The binder covered a patch of a DUF3574 domain-containing protein from Kribbella where a proline-rich loop ran into a helix. The loop offered small, mostly nonpolar surfaces, while the helix presented an aromatic ring among polar and charged side chains. All structures and binding changes described here were computed, and none was measured in the laboratory.

Target sequence: MKQLGKIGATAALMMTAVAAPAAVALQQDDGPKLAGETWVRTELFFGTDRPGPDVTEYQFSRFVNDTVTPRFPDGLTVLSGNGQWKSDGKIVRERSKLVIILYPADGAAGSGKKIEEIRSAYEKQFQQESVLRTDSTEQVSF

Starting minibinder, 63 residues: MRLTPKEVAERLARQWEAAGYEVLSYKYEAVEEDGRSEVDATFELRRDGEIYNLPAAEELPPQ

The two are predicted to dock like this:
Amino acid sequence: MKQLGKIGATAALMMTAVAAPAAVALQQDDGPKLAGETWVRTELFFGTDRPGPDVTEYQFSRFVNDTVTPRFPDGLTVLSGNGQWKSDGKIVRERSKLVIILYPADGAAGSGKKIEEIRSAYEKQFQQESVLRTDSTEQVSF
Amino acid sequence: MRLTPKEVAERLARQWEAAGYEVLSYKYEAVEEDGRSEVDATFELRRDGEIYNLPAAEELPPQ
Repeated sequence: MKQLGKIGATAALMMTAVAAPAAVALQQDDGPKLAGETWVRTELFFGTDRPGPDVTEYQFSRFVNDTVTPRFPDGLTVLSGNGQWKSDGKIVRERSKLVIILYPADGAAGSGKKIEEIRSAYEKQFQQESVLRTDSTEQVSF
Repeated sequence: MRLTPKEVAERLARQWEAAGYEVLSYKYEAVEEDGRSEVDATFELRRDGEIYNLPAAEELPPQ
């Protein structure tokens, strides 16, 4: 009953349709649905070491207040941690901050642009090579 | 004896120098929040022919 879409590849570019009649019954729908609405969870991992003086708790708090909160005023969470990674064959460790931001999946492109602005600002202001970003989708209830 | 804000700024300057920067100038101020003081400074730095204006800070111990 279900038609697996076989998508030809042409360039087609023209894809006309790739839906198949099977599954509803079955299909593919995939296990129990979770409650809530679909949102993106973005986690940003900020390092604090750099050449020169480390980023202090005060400096990070001001960065959040000046750069993160204005872009995501509806809420965010900051956690403190200890990061480590291998660099040049050695394990390097530093204090780190984790910022967690949830935003509706429907606005993810605009929110994603704001996330990239935050990463770029921190990297430039505090001489960081990269702020690690991870994204996942979540079902969120309030 | 506790460090003055100027002495803290000088310590921050030495940390930039140890990291390979030349300190060209800096400004600093003591700021206070909830009875705690910090020195907040901005440094004009040179490294490899490039100029940077970078912040650094350090918390002062309570009096």

The binder's first helix lay along the target's R50–P53 loop, touching it through L12, Q15, W16 and A19. Binder strands 1 and 2 met the target's helix at Y58 and R62, and strand 3 reached both the loop and the helix. Each design was compared with the template, meaning the best binder up to that point.

## Design 1: position 56

With A56L, the predicted affinity of the binder for the target fell steeply. The binder's A56, on strand 3, had rested against target P53, whereas the leucine variant could not be placed reliably. Alanine's methyl group probably occupied a space too tight for leucine.

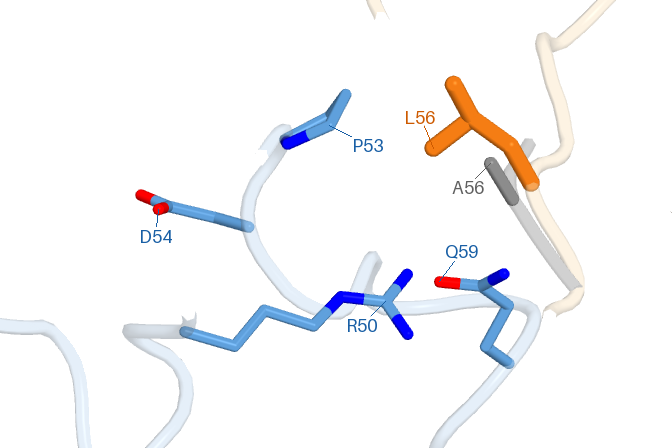
A56L beside target R50, P53, D54 and Q59, with the old side chain gray, the new one orange and the target's residues blue. Dashes in these pictures mark polar contacts in a single prediction; the discussion ignores those that don't recur across predictions.

## Design 2: position 56

The A56Q variant lost predicted affinity. Glutamine put a long, polar side chain where the methyl group had met target P53, and the binding mode became uncertain. The penalty was smaller than for leucine, perhaps because an unbranched chain can bend away more easily.

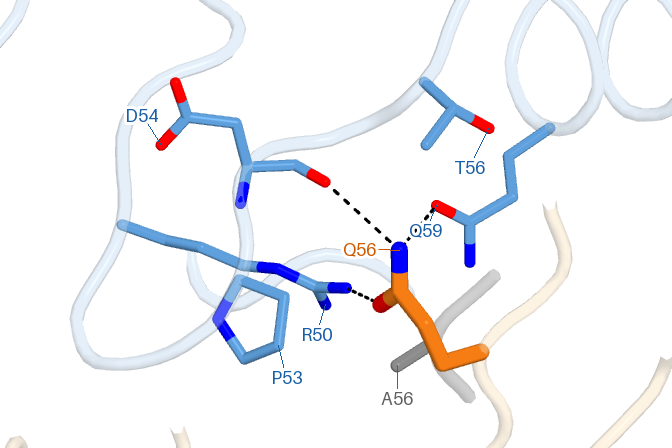
A56Q with target R50, P53, D54, T56 and Q59.

## Design 3: positions 55 and 58

In modelled binding, the P55G+E58A variant was improved, and it became the template. On strand 3, binder P55 had made a backbone hydrogen bond to target R50; G55 kept it and also bonded to target Q59. Unlike proline, glycine has a backbone NH and bends freely, which may have helped. Binder D40 also gained a hydrogen bond to target Y58. Binder position 58 had no lasting contact before or after, but neither mutation was tested alone, so the credit could not be assigned.

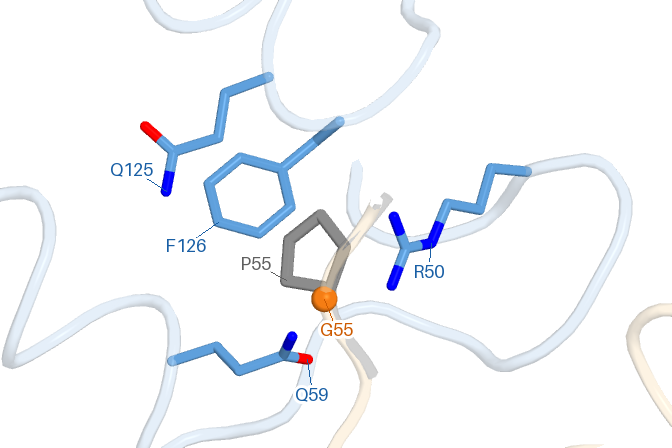
P55G with target R50, Q59, Q125 and F126.

## Design 4: position 57

A57T was expected to leave the complex about as stable as before, and it was not kept. The binder's A57, on strand 3, had touched target Q59. Threonine also reached target Y58 and hydrogen-bonded to target T56, but the bond from binder D40 to Y58 disappeared. Gain and loss may have cancelled.

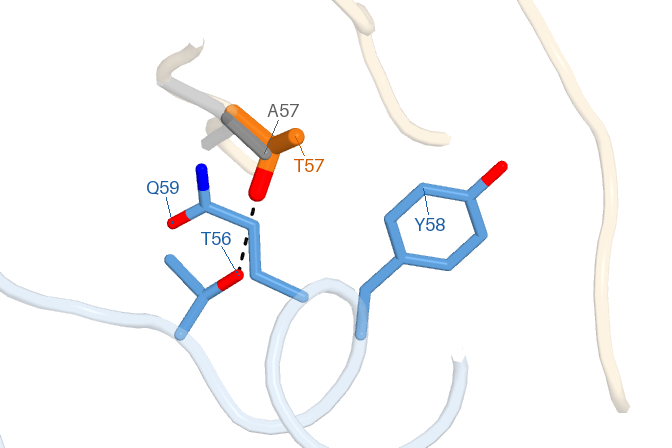
A57T with target T56, Y58 and Q59.

## Design 5: position 37

What S37V did was boost predicted binding, and it joined the template. Neither serine nor valine at this strand 2 position held a contact with the target. Target Y58 gained a contact with binder A57 and largely lost one with binder V31. Valine favors β-strands, so it may have steadied the sheet, although the contacts alone did not explain the gain.

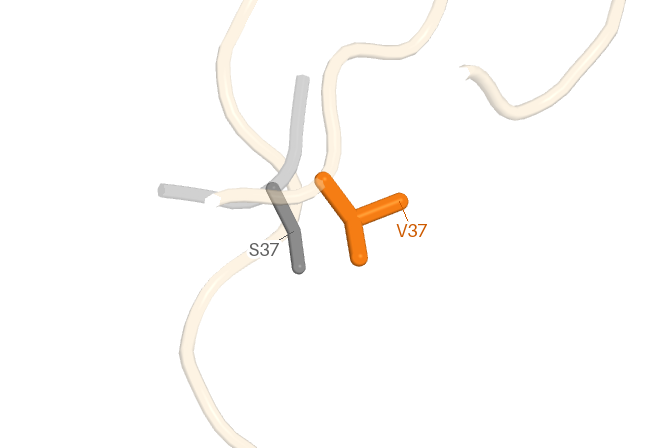
S37V, with no target residue close enough to be drawn.

## Design 6: position 12

With L12V, computed affinity dropped sharply. From helix 1, binder L12 had leaned on target P53; the valine variant had no dependable placement. Valine is shorter and less suited to helices, so it may have fallen short of the proline or unsettled the helix.

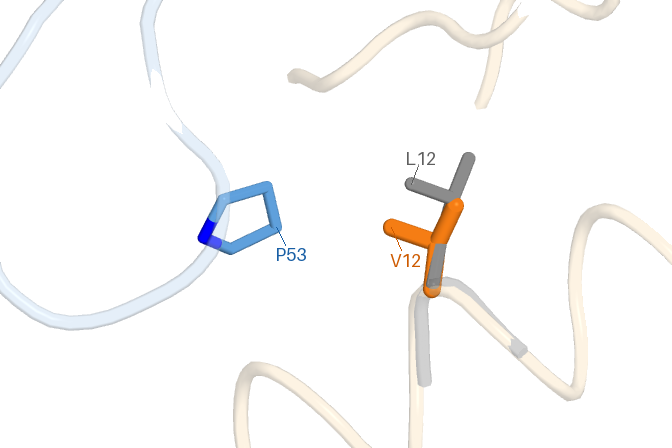
L12V with target P53.

## Design 7: positions 38 and 57

The E38I+A57M variant lost much of its predicted affinity. On strand 2, I38 touched target Y58 as E38 had, and M57 extended alanine's contacts with target Y58 and Q59 to R62. Binder D40, however, lost both its hydrogen bond and its packing with Y58. Methionine may have crowded that corner, though isoleucine could have contributed.

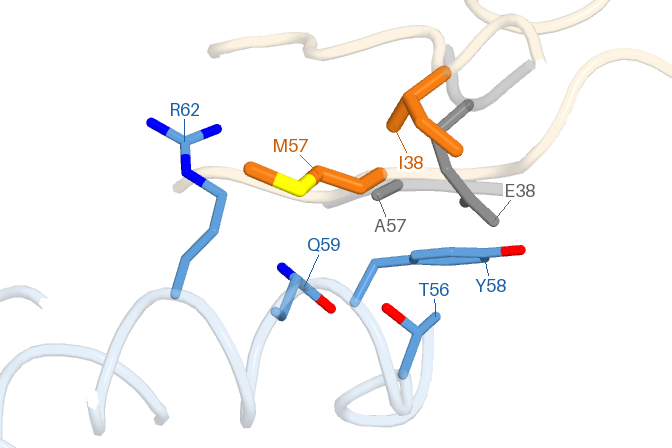
E38I+A57M with target T56, Y58, Q59 and R62.

## Design 8: positions 38 and 57

In modelled binding, the E38A+A57I variant was severely impaired. Binder E38 and A57 had both lain against target Y58, with A57 also touching Q59, but the variant gave no trustworthy complex. One mutation removed side-chain surface beside the ring and the other added branched bulk; either could have been responsible.

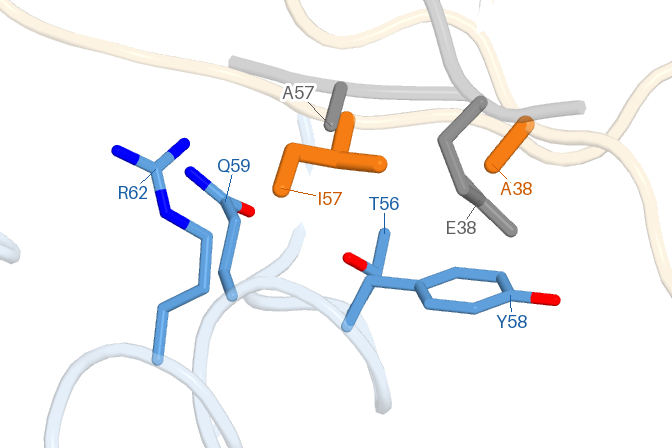
E38A+A57I with target T56, Y58, Q59 and R62.

## Design 9: positions 12 and 56

L12N+A56S was expected to weaken the complex greatly. Binder L12 and A56 had both given target P53 a nonpolar partner, and with the replacements the binder's position was unresolved. A proline ring offers polar side chains no hydrogen bond, which plausibly made this pair a poor match.

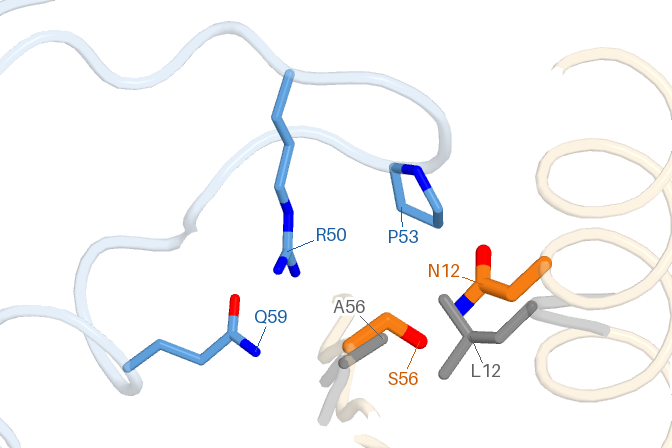
L12N+A56S with target R50, P53 and Q59.

## Design 10: position 62

What P62A did was leave predicted binding essentially as it was, and the template stayed the same. This loop position near the binder's C-terminus had no persistent target contact as either proline or alanine, so little seemed to depend on it.

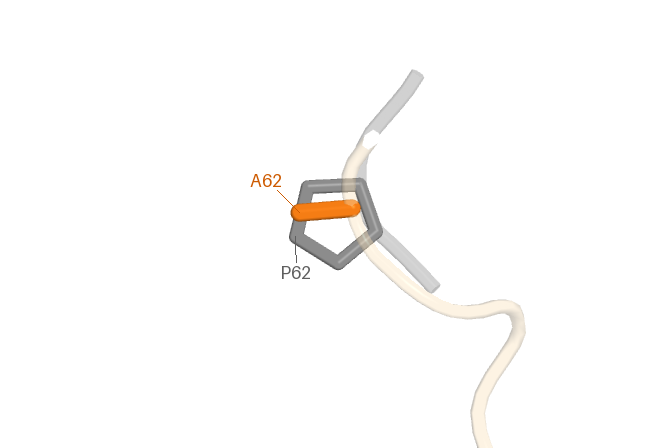
P62A, with no target residue near enough to be shown.

## Design 11: position 19

With A19L, predicted affinity fell a long way. Binder A19, on helix 1, had sat against target P51, and no clear binding mode emerged with leucine. The helix probably approached the loop too closely here to accommodate the larger side chain.

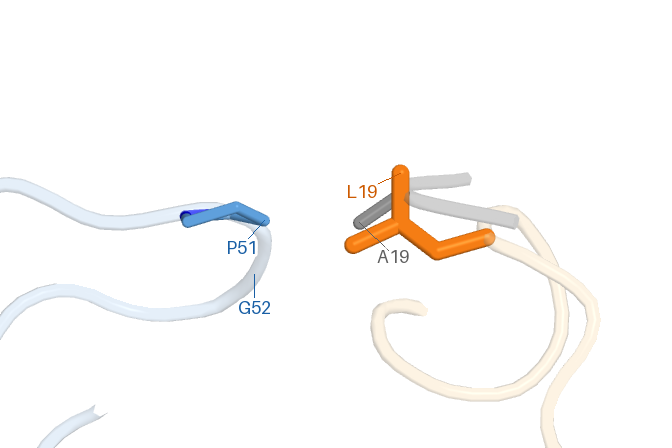
A19L with target P51 and G52.

## Design 12: positions 21 and 40

The Y21D+D40Y variant suffered a large loss of computed affinity. Binder D40, on strand 2, had formed a salt bridge with target R62 while touching and hydrogen-bonding to Y58. The variant could not be positioned with confidence. Tyrosine lacks the charge for that bridge, a likely cause, but changing loop residue Y21, which had no regular target contact, might also have disturbed the binder's fold.

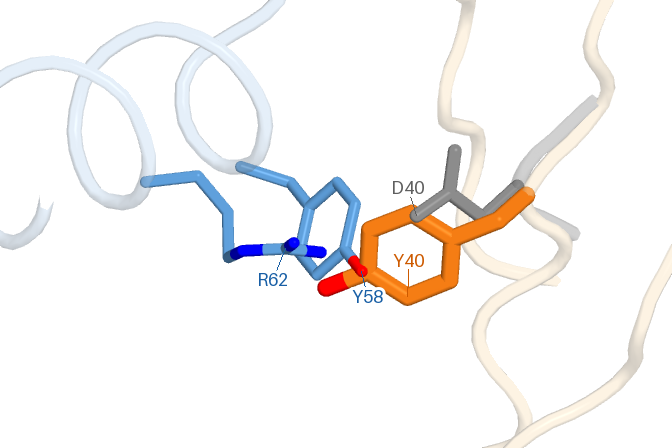
D40Y with target Y58 and R62, the variant laid onto the earlier design's pose.

## Design 13: position 57

In modelled binding, the A57L variant was badly impaired. Alanine's contacts with target Y58 and Q59 gave way to an uncertain complex. Made alone, this mutation suggested that bulk at binder position 57 could also have accounted for the losses in the methionine and isoleucine pairs.

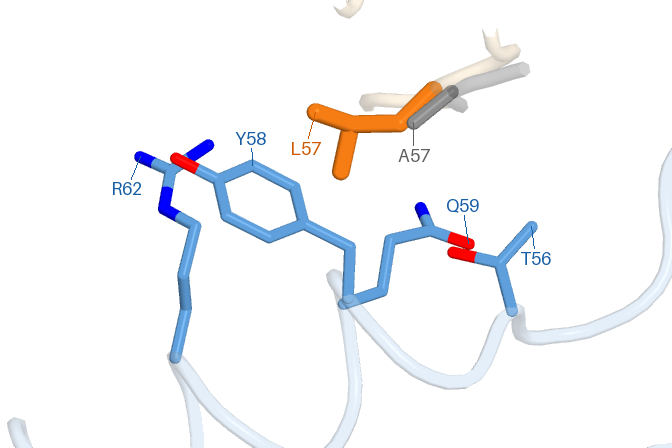
A57L with target T56, Y58, Q59 and R62.

## Design 14: position 56

A56G was expected to weaken the complex drastically. Glycine removed the methyl group that had met target P53, and the binder no longer found a reliable position. Smallness was apparently not enough: the methyl probably supplied useful packing, and glycine beside binder G55 may have made the strand too flexible.

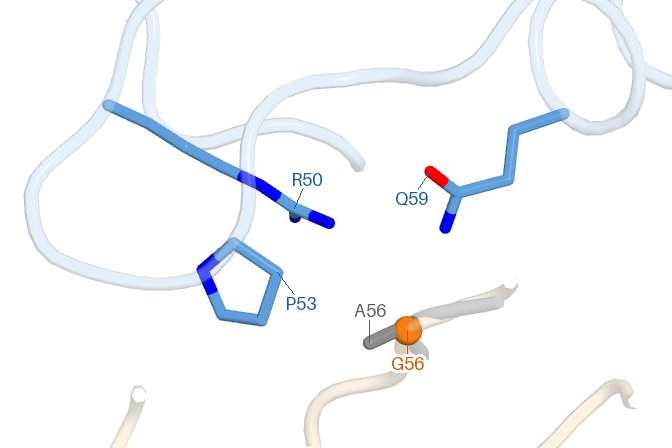
A56G with target R50, P53 and Q59.

## Design 15: positions 19 and 54

What A19V+L54M did was reduce predicted binding heavily. Binder A19 had touched target P51, and L54, on strand 3, had touched target Q127; the variant's contacts could not be established. Crowding by valine would agree with the A19L result, but methionine's part was not separated.

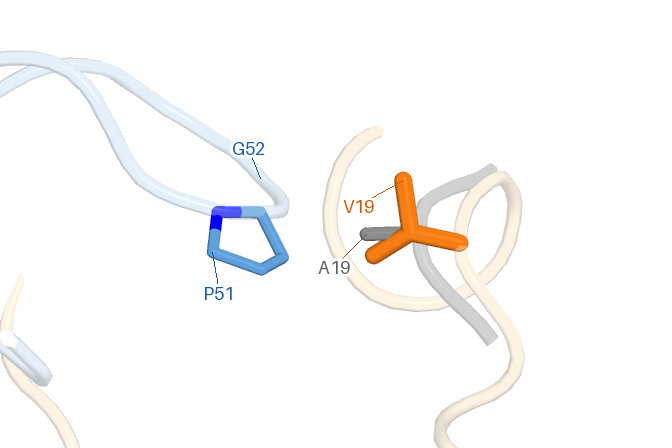
A19V with target P51 and G52.

## Design 16: position 57

With A57T, now on the template containing V37, predicted affinity fell. Threonine again hydrogen-bonded to target T56 while binder D40 lost its bond to Y58. This time alanine already touched both Y58 and Q59, so threonine had less to add, which may explain why a once neutral exchange became costly.

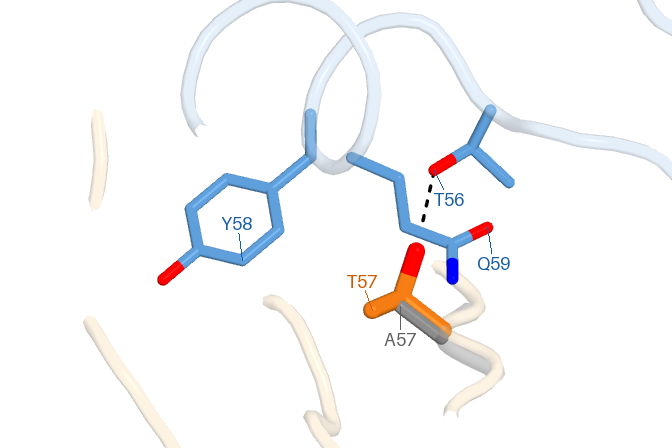
A57T with target T56, Y58 and Q59.

## Design 17: positions 19 and 31

The A19M+V31Y variant lost a great deal of predicted affinity. Binder A19 had met target P51, while V31, on strand 1, only grazed target Y58. With both enlarged, no convincing complex formed in the model. Crowding at position 19 was again plausible, although the tyrosine could not be excluded.

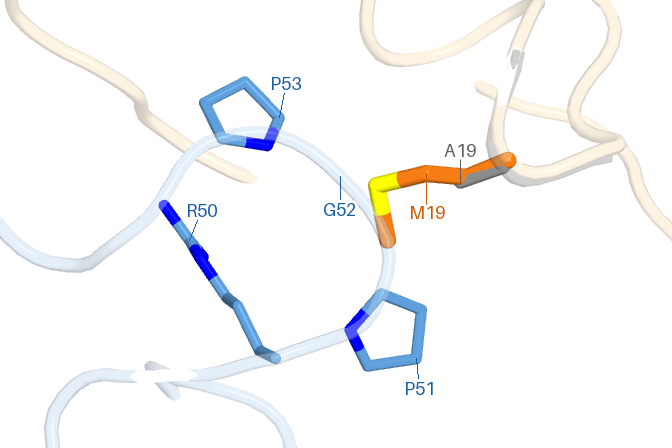
A19M with target R50, P51, G52 and P53, the variant laid onto the earlier design's pose.

## Design 18: position 38

In modelled binding, the E38W variant was improved, and it became the template. Binder E38 had touched only target Y58, whereas tryptophan lay against both Y58 and T56, and binder V31 regained its contact with Y58. The broad indole ring probably covered this part of the target better than a flexible, charged glutamate.

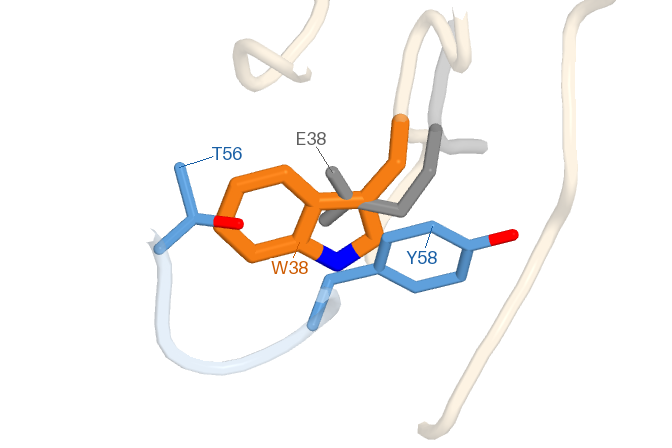
E38W with target T56 and Y58.

## Design 19: position 56

A56V was expected to weaken the complex severely. In place of alanine's contact with target P53, valine left the binding mode undetermined. Even this modest enlargement appeared too much, possibly because valine branches so close to the backbone.

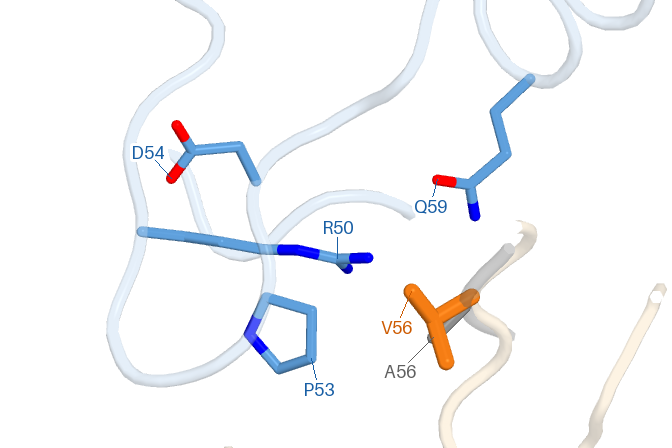
A56V with target R50, P53, D54 and Q59.

## What the predictions favored

The best binder was design 18, which carried S37V+E38W+P55G+E58A. It was predicted to bind far better than the starting design, through a confidently modelled interface.

Final sequence: MRLTPKEVAERLARQWEAAGYEVLSYKYEAVEEDGRVWVDATFELRRDGEIYNLGAAAELPPQ

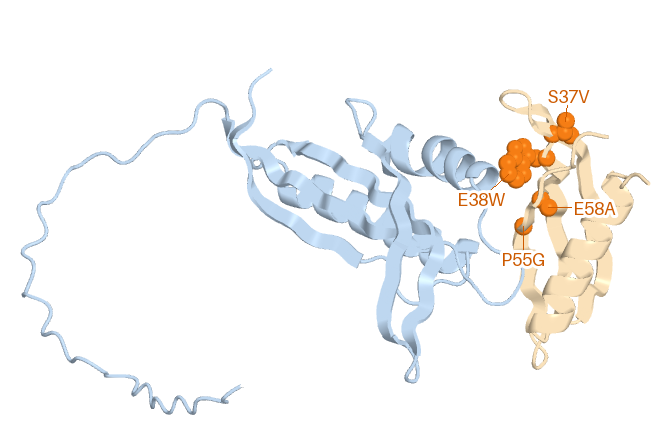
The whole final complex, with the target pale blue, the binder pale orange and the side chains that differ from the start as orange spheres.

Against the target's R50–P53 loop, the predictions favored a close, nonpolar fit: leucine at binder position 12 and alanine at 19 and 56. Every replacement tried at these positions, alone or paired, lowered predicted affinity. Binder Q15 and W16 also lined the loop but were never varied, and L54, beside target Q127, was changed only in a pair.

Around target Y58, where binder V31 and E33 also packed, the predictions favored a large aromatic side chain at binder position 38, alanine at 57, and retaining aspartate at 40 to pair with Y58 and R62. They also favored valine at 37, away from the interface, and glycine at 55, whose backbone bonded to target R50 and Q59, although that glycine was introduced only together with E58A.

The changes to avoid, by these predictions, were added bulk at binder positions 19, 56 and 57, shortening at 12 or 56, polar groups facing target P53, and probably removal of the charge at binder position 40.